Nanobody edits against a Nocardia DUF3168 domain-containing protein

Target, a DUF3168 domain-containing protein from Nocardia: MPELVEFPAVETVVVAYLTARLAARGDPARIATAVPDPRPSRLVRVTAAGGGNDRLVLAARMVIVECWDTREPAAVELAELAHAILLAAARDPAEPRFRAVTTVGAPVNHEDPDTRCPRYQFTVSVDLRGTLFQPGPTAPEAPL

Starting nanobody, numbered sequentially along its chain: EVQLVESGGGLVQAGGSLRLSCVASGITLGDNPLAWYRQPPGNERDWVATIVEDVTIDADSVKGRFTVSRDNAKNTLYLQMNSLEPEDTATYYCWDNQNQIWGQGTLVTVSS

The predicted pose of the binder on its target:
């Protein structure tokens, strides 16, 4: 019987990891997959941008990370920090789901035209480790 | 009113177990990024564990001993603490990243 492998949603794993590591540093940045309304001043947004090289136990996923703050030095600092955190994830024993993280696009200024708030964006490729599917459930129980 | 309320703390002997609860009112925890922190007496607040949906990440100091979980039907975040050590003595706080709110804390004391 061929093994079935499931992969976690890359956005969820990246949001969890960034939340944990920024929290460990005492950084109050909001981490989200959609821009909240109203937008918080210090925000990291994570967006899955596809991927293609799924192998038996590894999945490659492109991830776009956008970082906002009120002042440009703070926004770039947040982007560089988030970028460094993700690059380190493959060596982090607390997070076994990351097998590799590589830079596709380094942090670059991408100012939000609506608010003029500084926004920096970077892109990484993430290789995620899959897990085996649990055995399927038994037949549905008889209704009452 | 929006609040998080921790409970389940107390005195336990080393090697014992406790389960902490964090009940939310005025908000729905849902899939929000949630975390547990702890503040040992006289020390800074330290991160313990994070949960987003069903994905969890634990601090190295508690990995394998503590389990974070959530029950959305009860709007409650949990921390199961096993194999407790005296170094785990702290006030434990829950935190909701989405809403940027803290609970008031629950004290855990682990005696040797």

All structures and outcomes here are predicted by computation, and none has been measured in an experiment.

1. What does E53→L do to the starting design, our first reference? In the binder's CDR2 loop, E53 touches and hydrogen-bonds to the target's helical T12. Prediction: The design ranks worse. Leucine still touches T12 but cannot make the bond, and the binder's N97 gains contact with target T19. This position may prefer a polar side chain.

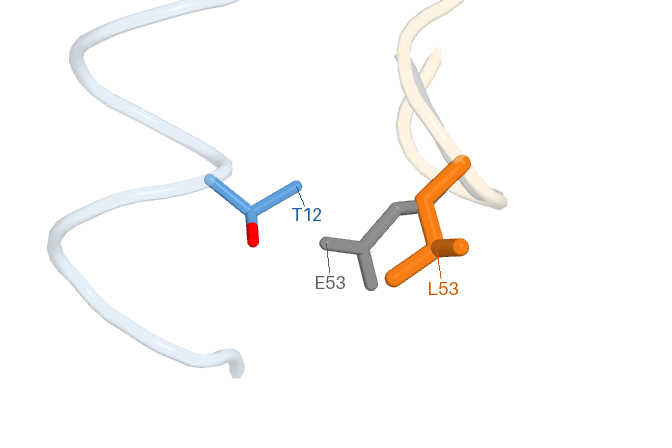
E53→L beside target T12, with the old side chain gray, the new one orange and target residues blue. Each close-up shows one of several predicted models, with close polar atoms joined by dashes; only those that persist from model to model count as bonds in the text.

2. How does T50→Y fare? The binder's T50, in CDR2, rests against T19 and A20 on the target helix. Prediction: It ranks far worse, and the binder cannot be placed reliably. A large aromatic ring probably has no room this close to the helix.

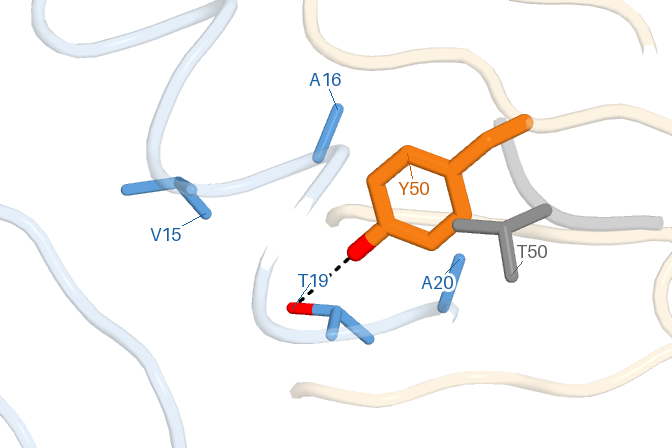
T50→Y with target V15, A16, T19 and A20.

3. What happens with V52→P/V55→D? In CDR2, V52 touches target V15 and A16, while V55 covers target T12, V13 and A16. Prediction: The pair ranks far worse, with no dependable binding arrangement. Proline may distort the loop, and aspartate brings charge to a largely nonpolar patch. Either could be responsible.

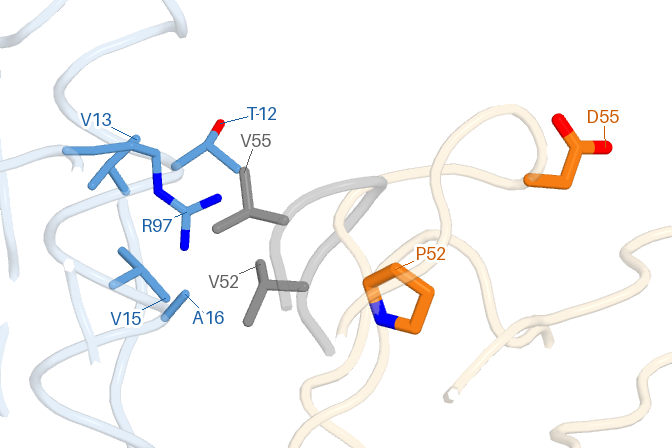
V52→P/V55→D laid onto the reference pose, with target T12, V13, V15, A16 and R97.

4. What comes of T50→V/V55→L? The binder's T50 meets target T19 and A20, and its V55 meets target T12, V13 and A16. Prediction: This design ranks better and becomes the reference. V50 adds target A16 to its contacts, while L55 trades A16 for the target's loop residue R97. The binder's W47, E53 and I57 lose close contact with target A23, T12 and A20, respectively. Valine replaces a hydroxyl with a methyl at nearly the same size, and leucine reaches farther. Both plausibly suit this nonpolar surface, though neither can be credited alone.

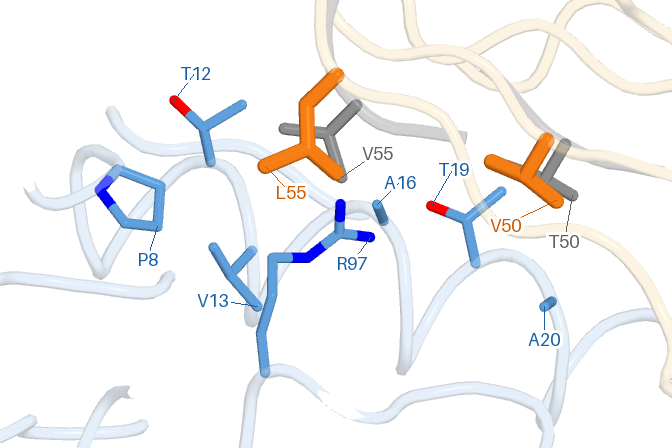
T50→V/V55→L with target residues including T12, V13, A16, T19, A20 and R97.

5. Where does L55→K/I57→A land? The binder's L55 touches target T12, V13 and R97, and its CDR2 neighbor I57 touches target A16, Y17 and E95. Prediction: Far worse than the reference is where it ranks, and its placement is uncertain. Lysine may be repelled by target R97, while alanine gives up most of isoleucine's nonpolar surface. The two effects cannot be separated.

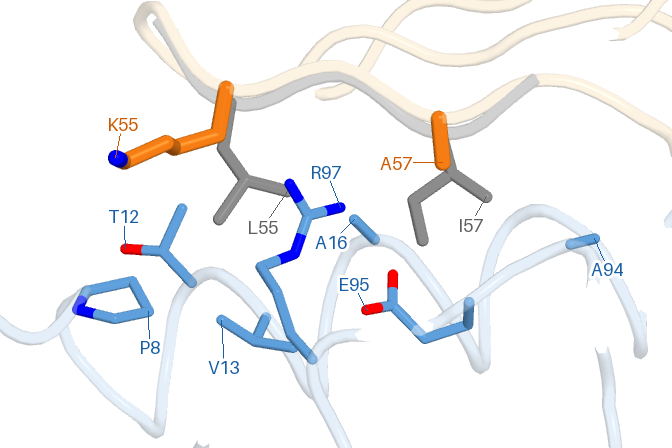
L55→K/I57→A laid onto the reference pose, with target residues including T12, V13, A16, E95 and R97.

6. What is the effect of L55→D? The binder's leucine spans target T12, V13 and R97. Prediction: The design ranks far worse. D55 keeps T12 and forms a salt bridge with R97, but leaves V13. The binder's T56 loses its backbone hydrogen bond to R97, and its V50 loses target A16. Binder K63 gains a bond to the backbone of target P93, and binder Q100 a contact with target R30. The charge pair apparently cannot repay the lost nonpolar contact and backbone bond.

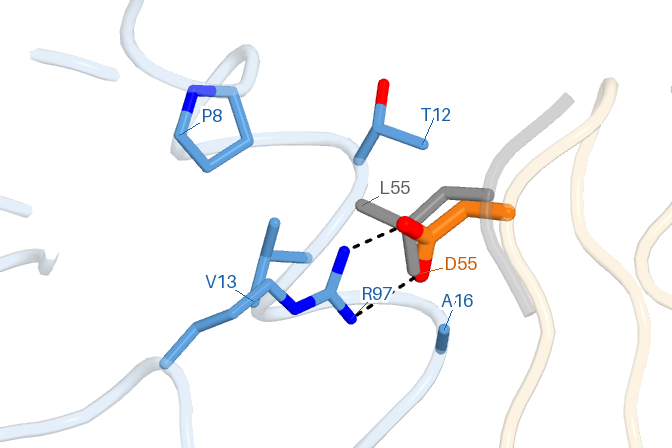
L55→D with target P8, T12, V13, A16 and R97.

7. How does I57→Q compare with the reference? The binder's I57 lies between the target's helical A16 and Y17 and its loop residue E95. Prediction: It ranks far worse. Q57 keeps Y17 and hydrogen-bonds to E95 but loses A16. The binder's V50 also loses target T19, while its D60 and N97 gain target A94 and T19, respectively. A branched hydrocarbon probably fills this space better than a flexible amide.

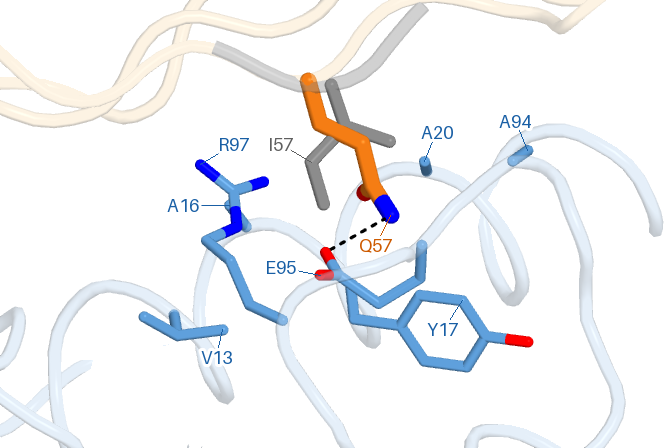
I57→Q with target residues including A16, Y17 and E95.

8. What does L55→F change? The binder's L55 sits against target T12, V13 and R97, near the start of the helix. Prediction: Phenylalanine ranks worse. It keeps all those contacts and adds target P8, so the contacts do not explain the drop. The rigid ring may simply fit less comfortably than leucine.

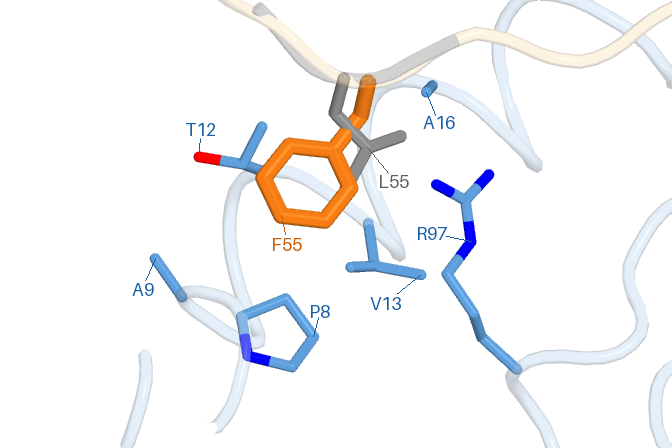
L55→F with target residues including P8, T12, V13 and R97.

9. What follows from V50→T/Q98→D? The binder's V50 touches target A16, T19 and A20, and Q98 in CDR3 makes a backbone hydrogen bond to the target's strand residue R30. Prediction: The design ranks far worse, and no trustworthy pose emerges. Threonine was tolerated in the starting design, which casts suspicion on aspartate despite its charge complementing R30. Neither edit is isolated, however.

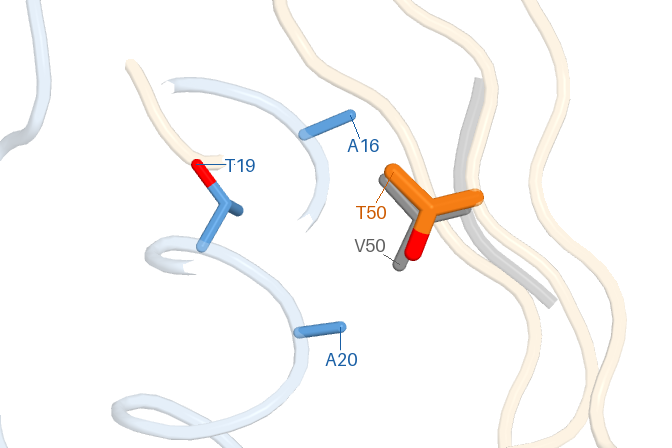
The V50→T edit with target A16, T19 and A20.

10. What happens with P33→L? The binder's P33, in CDR1, touches T19 on the target helix. Prediction: This one ranks far worse, leaving the binder's position unresolved. Proline's compact ring may both shape the loop and fit a gap too tight for leucine.

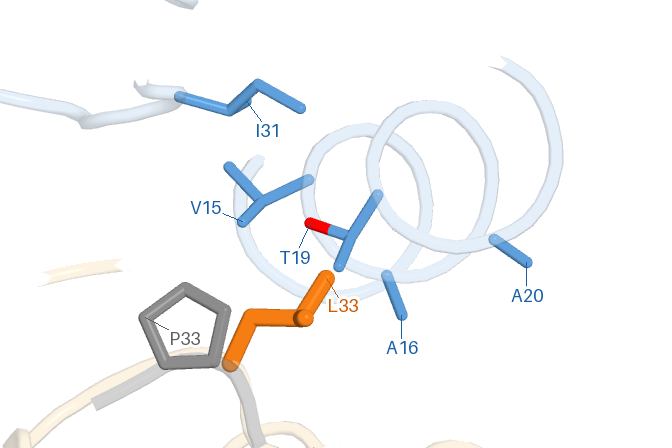
P33→L laid onto the reference pose, with target V15, A16, T19, A20 and I31.

11. How does V50→W/L55→P perform? The binder's V50 faces target A16, T19 and A20, and its L55 faces target T12, V13 and R97. Prediction: Together the edits rank far worse and yield no reliable complex. Tryptophan probably crowds the helix, as tyrosine seemed to, but proline could also bend CDR2 out of shape.

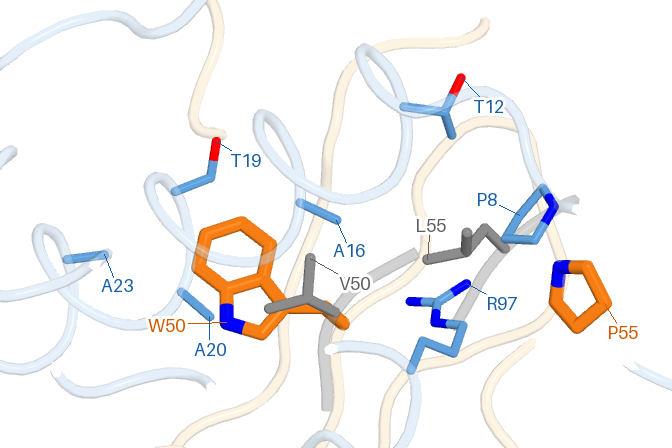
V50→W/L55→P with target residues including T12, A16, T19, A20 and R97.

12. What does D58→K do? The binder's D58, in CDR2, only grazes target A94. Prediction: The design ranks about the same, and the reference stays. Lysine is just as peripheral, which probably explains why reversing the charge matters so little. Elsewhere, binder Y37 gains contact with target A24, binder K63 bonds to the backbone of target P93, and binder E53 loses its hydrogen bond to target T12.

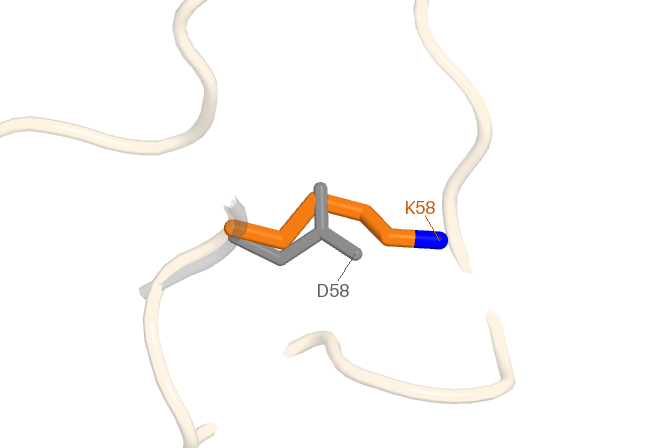
D58→K, with no target residue near enough to be drawn.

13. What comes of Q100→L? In CDR3, the binder's Q100 touches the target's loop residue P28 and hydrogen-bonds to its backbone. Prediction: Leucine ranks better, making this design the reference. L100 leaves P28 and lies against target R30, which the binder's N97 now touches too. The binder's framework Y37 gains a hydrogen bond to the backbone of target A20 and a contact with target A24. Leucine may suit the hydrocarbon stretch of the arginine side chain, though these wider shifts could contribute. Binder E53 again loses its bond to target T12, so that bond seems dispensable.

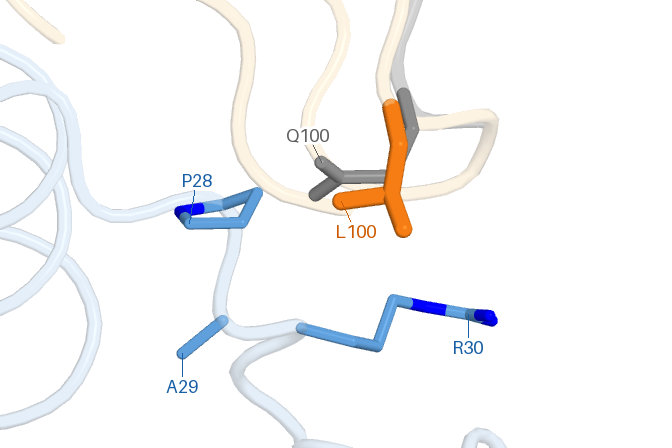
Q100→L with target P28, A29 and R30.

14. Where does V50→L/Q98→R land? The binder's V50 contacts target A16, T19 and A20, while its Q98 touches target R30 and bonds to it through the backbone. Prediction: The pair ranks far worse, with no convincing placement. Leucine may be too long for the space against the helix, and the new arginine may repel R30. Either could account for the result.

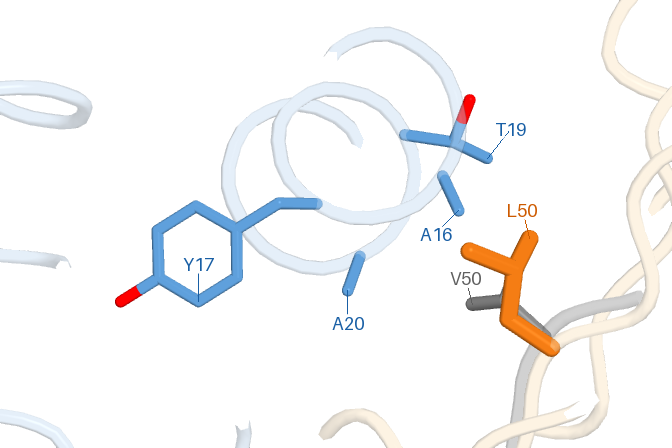
The V50→L edit laid onto the reference pose, with target A16, Y17, T19 and A20.

15. How does L55→D fare with L100 in place? The binder's L55 still covers target T12, V13 and R97. Prediction: Once more it ranks far worse, this time without a dependable pose. The repeat supports the inference that this position needs nonpolar contact more than a charge partner for R97.

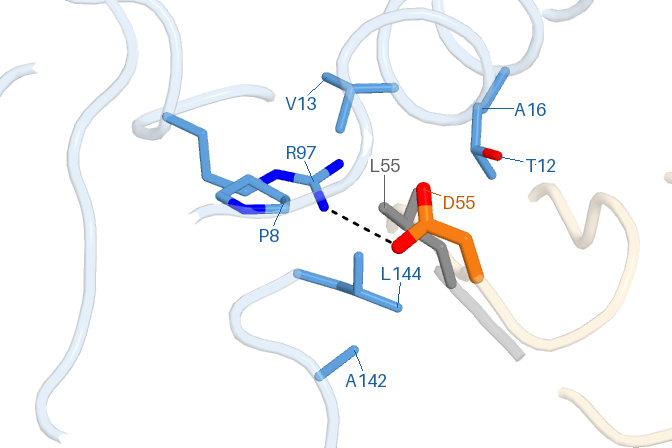
L55→D with target residues including T12, V13, A16 and R97.

16. What does P33→L do in the current reference? The binder's P33 now touches target V15 as well as T19. Prediction: The design ranks far worse, and its docking is uncertain. As before, leucine probably crowds the helix or removes a useful constraint on CDR1.

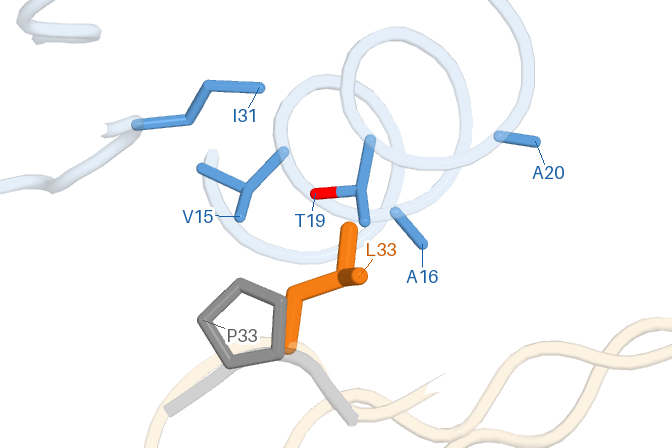
P33→L laid onto the reference pose, with target V15, A16, T19, A20 and I31.

17. What follows from L55→F/N97→P? The binder's L55 touches target T12, V13 and R97. Its N97, in CDR3, touches target R30 and hydrogen-bonds to the backbone of target A29 and I31. Prediction: This combination ranks far worse and cannot be positioned reliably. Phenylalanine alone caused a smaller drop in an earlier reference, so proline probably adds harm. It cannot donate hydrogen bonds and may reshape CDR3.

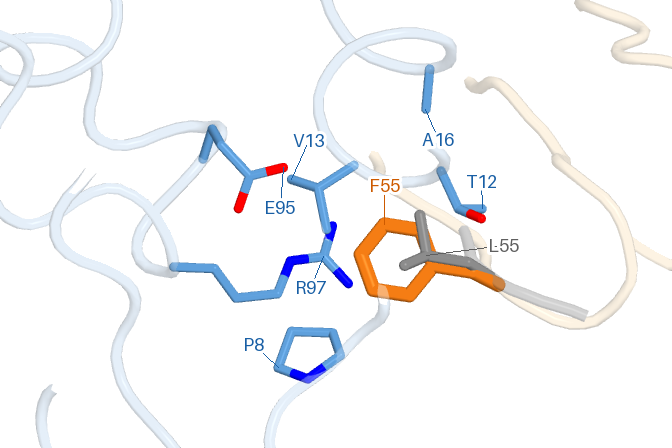
The L55→F edit laid onto the reference pose, with target residues including T12, V13 and R97.

The best design overall is design 13, which carries T50→V/V55→L/Q100→L. It ranks far better than the start, and its interface is predicted with confidence.

Final nanobody: EVQLVESGGGLVQAGGSLRLSCVASGITLGDNPLAWYRQPPGNERDWVAVIVEDLTIDADSVKGRFTVSRDNAKNTLYLQMNSLEPEDTATYYCWDNQNLIWGQGTLVTVSS

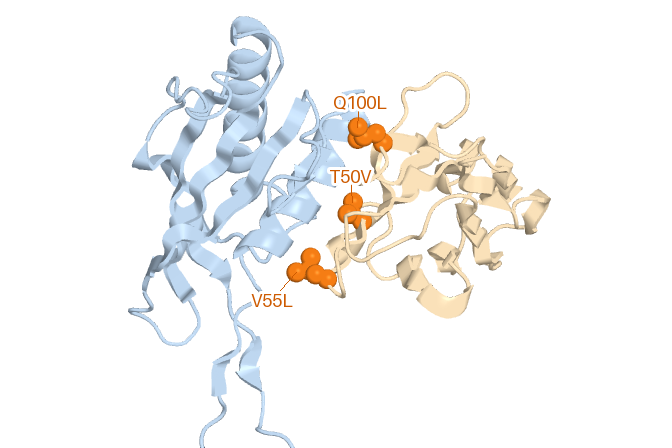
The final complex, with the target pale blue, the binder pale orange and the side chains that differ from the start as orange spheres.

The predictions favor a binder that covers the target helix from T12 to A24 with closely fitting nonpolar side chains. On the binder, that means proline at 33, valines at 50 and 52, leucine at 55 and isoleucine at 57. Framework Y37 and W47 meet the far end of the helix, although they were never varied.

Beside the helix, the favored design keeps hydrogen bonds from the backbone of binder T56 to target R97, and from binder K63 to the backbone of target A94. At the target strand, it uses binder N97 to bond to the backbone of A29 and I31, with binder Q98 and L100 against R30. Binder position 58 accepts either charge, and 53 does better with glutamate than leucine.

The predictions argue against a bulky side chain at binder position 50, leucine at 33, aspartate or phenylalanine at 55, and glutamine at 57. New prolines in the contact loops and charges at 98 are also suspect, though they were tried only alongside other edits. On this surface, an added salt bridge or hydrogen bond is not predicted to make up for losing a well-fitted nonpolar contact.